Fitting a minibinder to the delta subunit of a clostridial ATP synthase

The delta subunit of ATP synthase from Clostridia offers a largely helical site where charged side chains lie among nonpolar ones. A binder must cover the greasy patches without stripping water from charges it cannot pair. All structures and binding effects described here come from computation, not laboratory measurement.

Target sequence: MKNKAVARRYAQALFEIAQEKEAIDLYEEELKFIIEEIKNSKNLELTWVNKEIVTDEKRNIFKEIFGDKVSEIILNTLFVLIDKHRELILEGILEVYQQYADESRNIQDAEVSSAVQLTDKDFNELTEKLSAMTGKNIRLTVKVDPSIIGGLVVRIGDKVIDGSVVKRLSVMKKRMKNAQFSRIGVRD

Starting binder, 64 residues: MKKKKTKKERELEKRYKELFKRQDDYFDELEEDEDGGGDNEEILNRLVKDFKLMIEYYLSLKKQ

Backbone model:
Amino acid sequence: MKNKAVARRYAQALFEIAQEKEAIDLYEEELKFIIEEIKNSKNLELTWVNKEIVTDEKRNIFKEIFGDKVSEIILNTLFVLIDKHRELILEGILEVYQQYADESRNIQDAEVSSAVQLTDKDFNELTEKLSAMTGKNIRLTVKVDPSIIGGLVVRIGDKVIDGSVVKRLSVMKKRMKNAQFSRIGVRD
Amino acid sequence: MKKKKTKKERELEKRYKELFKRQDDYFDELEEDEDGGGDNEEILNRLVKDFKLMIEYYLSLKKQ
């Protein structure tokens, strides 16, 4: 049985509950919180994965730690994982949950590689341009790669756009803008 | 806190154990159907539904 396939199904079920209860953001934050607390405490991490703890006792331990800090749905998700001995897929559940959440928010990850650091202004403008081009909410990250001689390399999802594509788009928009704005400027 | 389970609590626990076993059966079916790697939509929908019911078991138990 593949752990990724199990995590995907649990994440799908949890995401559907989150949609019904209008709690997508809340449950994402609560899953992050639980995972961060477990990762930041070696004793808690060891307790979470310890197969020798009786399930009733393990559920009570995590209920006392998280019971007044997360939604009952999230706490009960931990209980089901404990009952099924699937504690190790918890991070995978968050990862897939976040993919469903990104899709529901129309978010698309993009990476830009540039020879130099982008200013905040350039970053925001590129993000807006890519969002307008794709019709999606672009979540842009910057990778500085000094070996890039000119322009930008943009990766959107698993698709790579070389710097000449981004440069051609900028030149095409500049030509269309200059044609329109030159007519406006001549009327001045 | 009661140690003796009520009729309602025994019924809920029986249902949870049925869902517990059925979920394992669905995962086994997905692995046996190698074509598409678990793209059988009906089995997947059953897994999602049963997982929701297992989460709701603990909600139902708390209301007791």
């Amino acid at each position: 049985m593949k752990n990724k396939a199990v995590a995907r199904r649990y994440a799908q079920a949890l995401f559907e509950i989150a949609q019904e209860k209008e709690a997508i953001d809340l449950y994402e934050e609560e899953l992050k919180f639980i995972i961060e607390e477990i990762k930041n405490s070696k004793n808690l991490e060891l307790t979470w994965v310890n197969k020798e703890i009786v399930t009733d006792e393990k559920r009570n331990i995590f209920k006392e730690i998280f019971g007044d800090k997360v939604s009952e749905i999230i706490l009960n998700t931990l209980f089901v994982l404990i009952d099924k001995h699937r504690e190790l897929i918890l991070e995978g559940i968050l990862e897939v949950y976040q993919q469903y959440a990104d899709e529901s928010r129309n978010i698309q990850d993009a990476e830009v590689s540039s020879a130099v650091q982008l200013t905040d202004k350039d970053f925001n403008e590129l993000t807006e341009k890519l969002s307008a081009m794709t019709g999606k909410n672009i979540r842009l990250t910057v990778k500085v790669d000094p070996s890039i001689i000119g322009g930008l390399v943009v990766r959107i999802g698993d698709k790579v756009i070389d710097g000449s594509v981004v440069k051609r788009l900028s030149v095409m928009k500049k030509r269309m803008k200059n044609a329109q704005f030159s007519r406006i400027g001549v009327r001045d | 806190m009661k140690k003796k389970k009520t009729k309602k609590e025994r019924e809920l626990e029986k249902r949870y154990k049925e869902l517990f076993k059925r979920q394992d059966d669905y995962f086994d079916e997905l692995e046996e159907d190698e074509d598409g790697g678990g793209d059988n939509e009906e089995i997947l929908n059953r897994l999602v539904k049963d997982f929701k019911l297992m989460i709701e078991y603990y909600l139902s138990l708390k209301k007791q």

Each candidate is compared with the reference, meaning the best design so far. Initially this is the starting binder, for which no reliable bound arrangement emerges.

The F20→K candidate, altered in the binder's first helix, is compared with the reference, and its predicted binding is about equivalent. Neither version settles convincingly on the target, so exchanging an aromatic ring for a positive charge reveals little here. F20 stays.

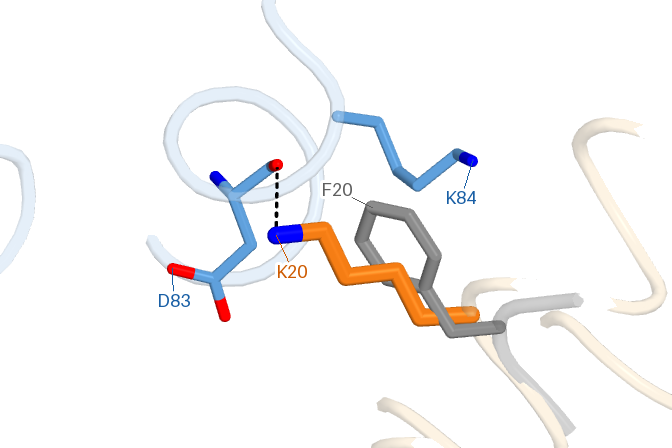
F20→K with target D83 and K84, showing the old side chain in gray, the new one in orange and target residues in blue. Throughout, dashed lines are the polar contacts of just the one model drawn; the text goes by what most predictions agree on, which may be fewer bonds.

Next is Y58→M, in the second helix, versus the reference: the candidate is predicted to bind more weakly. A flexible thioether replaces the phenol ring, but with both placements uncertain, no particular contact can be blamed. Y58 stays.

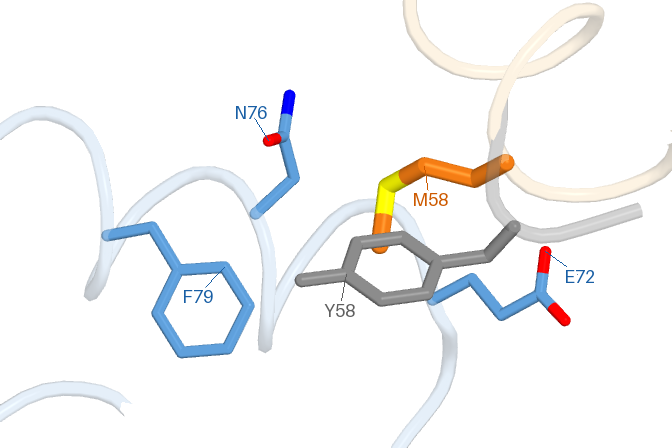
Y58→M with target E72, N76 and F79, the old binder laid onto the new pose.

When L44→G is introduced into the second helix, predicted binding improves. The binder now takes a defined position, with G44 just grazing target R9. Glycine offers no side chain to bind with, so the benefit may come from removing a leucine that obstructs the approach. This candidate becomes the reference.

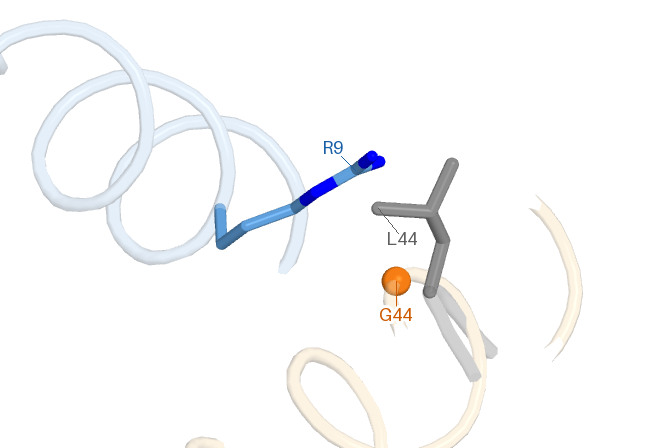
L44→G with target R9.

The G44→N/Y58→L candidate is set against the new reference, and its modelled binding is worse. In the reference, binder Y58 lies against target R59, N76 and F79 and hydrogen-bonds to D83. Leucine cannot make that bond, asparagine restores bulk near target R9, and the binder's placement becomes uncertain again. Either change could be responsible, and neither is kept.

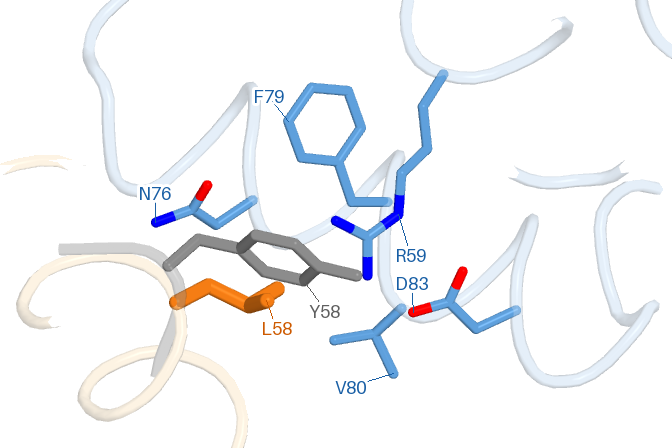
Y58→L with target R59, N76, F79, V80 and D83.

For F51→Y versus the reference, the prediction is weaker binding. Binder F51, in the second helix, rests on target Y10 and A13. Tyrosine keeps Y10, trades A13 for R9 and hydrogen-bonds to R86, while binder K62 ends up near a like charge, target K63. Accommodating the hydroxyl may shift the helix at a cost the new bond cannot repay. F51 stays.

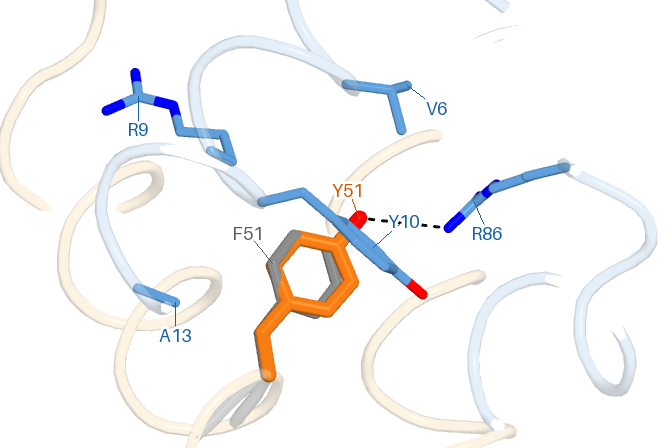
F51→Y with target V6, R9, Y10, A13 and R86.

With D24→S in the first helix, computed binding is weakened. Binder D24 forms salt bridges with target K84 and R86, whereas serine manages only a hydrogen bond to K84. Neighboring binder Q23 also loses its bond to R86. This positive patch appears to need a full negative charge, and D24 is retained.

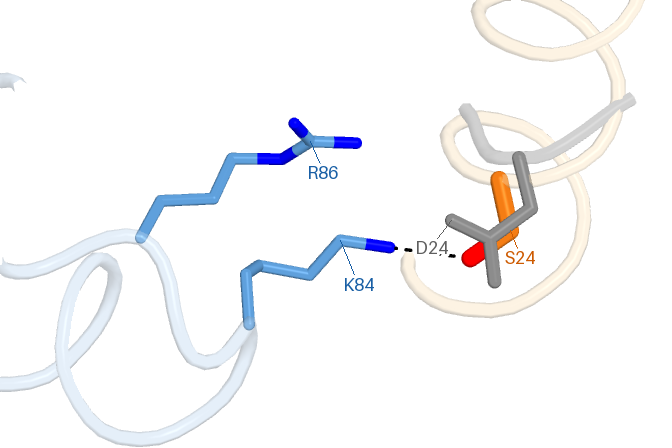
D24→S with target K84 and R86.

The Y58→W candidate is weighed against the reference, and its predicted binding is poorer. Tryptophan still covers target R59, N76 and F79, but the hydrogen bond to D83 disappears. Methionine, leucine and tryptophan all lack tyrosine's hydroxyl, which suggests that this group matters alongside the ring. Y58 stays.

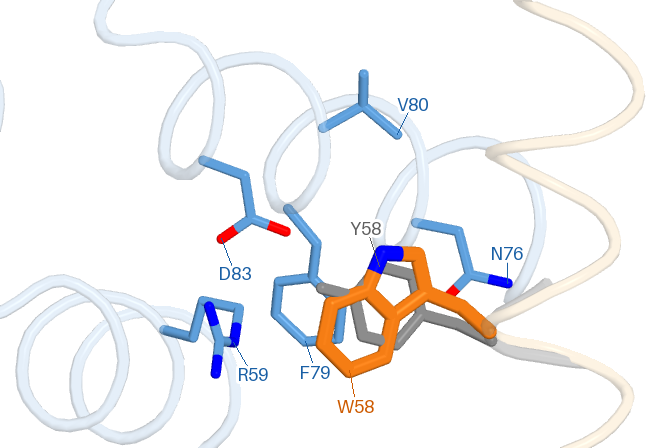
Y58→W with target R59, N76, F79, V80 and D83.

Now L59→I, late in the second helix, versus the reference: the candidate is expected to bind more tightly. Leucine touches target E72 and I73, while isoleucine touches only E72. The salt bridge from binder D28 to target K2 also goes, as does the packing of binder K62 on target E72. These losses do not explain the gain, but the candidate becomes the reference.

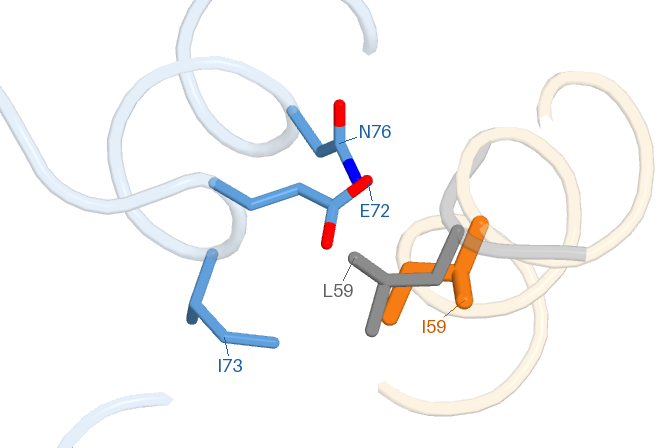
L59→I with target E72, I73 and N76.

When D24→W is introduced, modelled binding weakens. The indole only brushes target K84, and both salt bridges vanish. Binder L30 and L47 gain contacts with target A5 and Y10, respectively, but binder Q23 loses Y10 and R86, and binder F27 loses Y10. Since small serine and bulky tryptophan both fall short, the missing charge is the likely common cause. D24 stays.

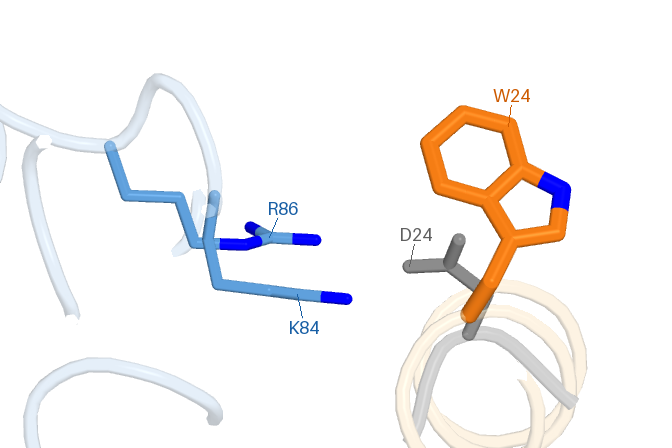
D24→W with target K84 and R86.

The L47→K candidate is tested against the reference, and its predicted binding is far worse. Binder L47, in the second helix, leans on target R9. Lysine would bring a positive charge beside that arginine, and repulsion plausibly explains why the binder no longer finds a dependable position. L47 is retained.

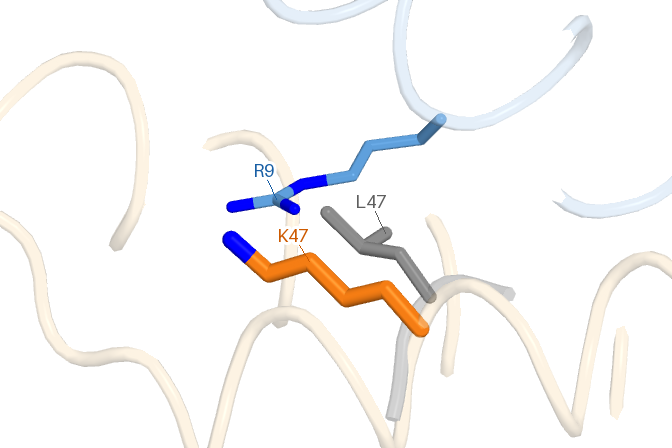
L47→K with target R9.

Taking I55→M versus the reference, the candidate is predicted to bind much more weakly. Binder I55, also in the second helix, sits on target I73, and its backbone hydrogen-bonds to N76. Methionine gives up both interactions and reaches I17, N76, T77 and V80 instead. Meanwhile, binder K52 loses target A13 and binder M54 loses target K84. The longer chain may unseat the helix, so touching more residues need not mean fitting better. I55 stays.

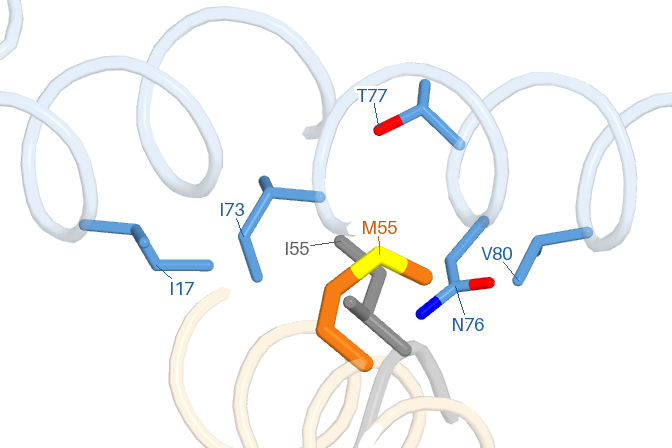
I55→M with target I17, I73, N76, T77 and V80.

With Q23→E/E31→L in the first helix, predicted binding improves greatly. Binder Q23 hydrogen-bonds to target Y10 and R86 and packs against Y10. Glutamate keeps the Y10 interactions, lies along K84 and forms salt bridges with both K84 and R86, joining binder D24 at the positive patch. At position 31, glutamate's contact with target K2 gives way to leucine's with N3 and the nonpolar V6.

Elsewhere, binder L47 gains target Y10 and binder I55 gains T77, while binder F27 leaves Y10. Both changes make chemical sense, but their contributions cannot be separated. The pair is carried into the new reference.

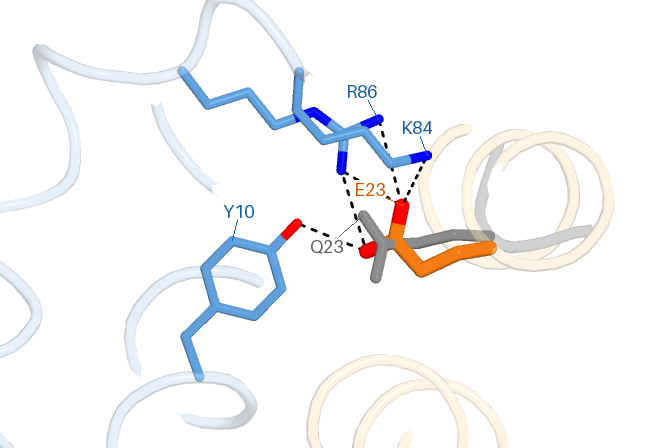
Q23→E with target Y10, K84 and R86.

The L47→I candidate is compared with this reference, and its computed binding is about the same. Isoleucine contacts target R9 where leucine contacts Y10. Binder F27 moves from target R86 to A5 and R9, and binder D39 loses its salt bridge to R9. Given the lysine result, nonpolar character seems more important here than exact branching. The reference keeps L47.

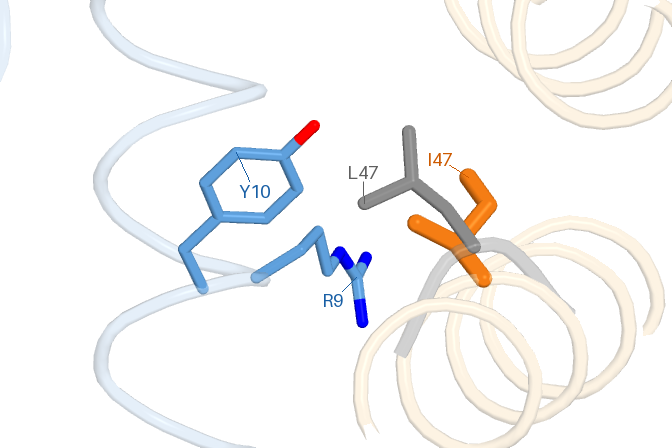
L47→I with target R9 and Y10.

For I55→V/K63→R versus the reference, weaker binding is predicted. Valine preserves the contact with target I73 and the backbone bond to N76 but no longer reaches T77. Binder position 63, near the end of the second helix, has no lasting target contact with either side chain. The salt bridge from binder D39 to target R9 is lost, while one from binder D28 to target K2 returns. The shorter valine is a plausible cause, though this pair alone cannot establish that. Neither change is kept.

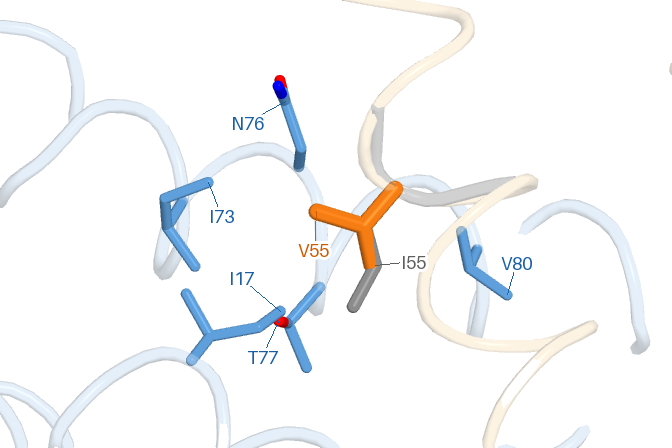
I55→V with target I17, I73, N76, T77 and V80.

When K63→R is introduced alone, predicted binding is essentially unchanged. Both side chains are positive, and neither engages the target steadily. This points to I55→V as the source of the preceding loss. K63 stays.

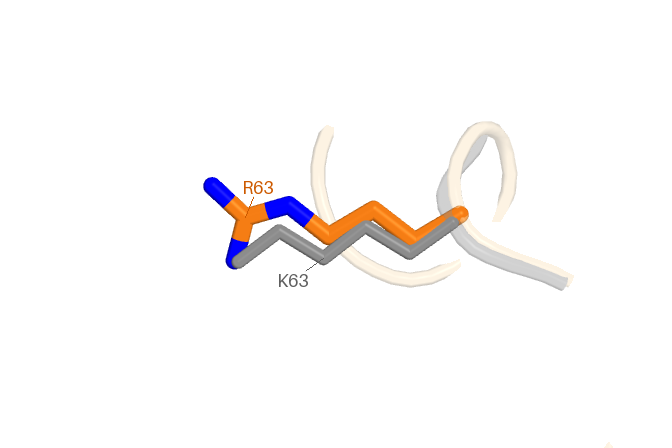
K63→R, with no target residue close enough to be drawn.

The best design overall carries Q23→E/E31→L/L44→G/L59→I. It has a confidently modelled interface and is predicted to bind far better than the starting binder.

Final sequence: MKKKKTKKERELEKRYKELFKREDDYFDELLEDEDGGGDNEEIGNRLVKDFKLMIEYYISLKKQ

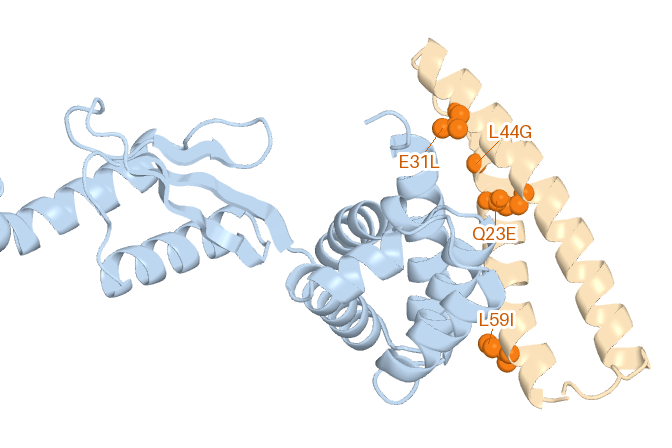
The final complex, with the target in pale blue, the binder in pale orange and side chains that differ from the start as orange spheres.

The predictions favor a binder that pairs the target's charges around a closely fitted nonpolar core. On the first helix, they favor carboxylates facing target K84 and R86: aspartate at binder position 24 and, on the evidence of a paired change, glutamate at 23 together with leucine at 31, against target V6. Binder D39 with target R8 and R9, K52 with target E16, and K62 with target E72 add salt bridges that are not tested directly.

On the second helix, they favor glycine at 44, leucine or isoleucine at 47, and phenylalanine at 51 against target Y10, T77 and V80. Isoleucine suits 55, where longer and shorter side chains both appear to fit less well, and is preferred to leucine at 59 for unclear reasons. Tyrosine at 58 combines ring packing with a hydrogen bond to target D83. The models argue against a positive charge at 47, bulk at 44, an added hydroxyl at 51, and giving up either the charge at 24 or the hydroxyl at 58.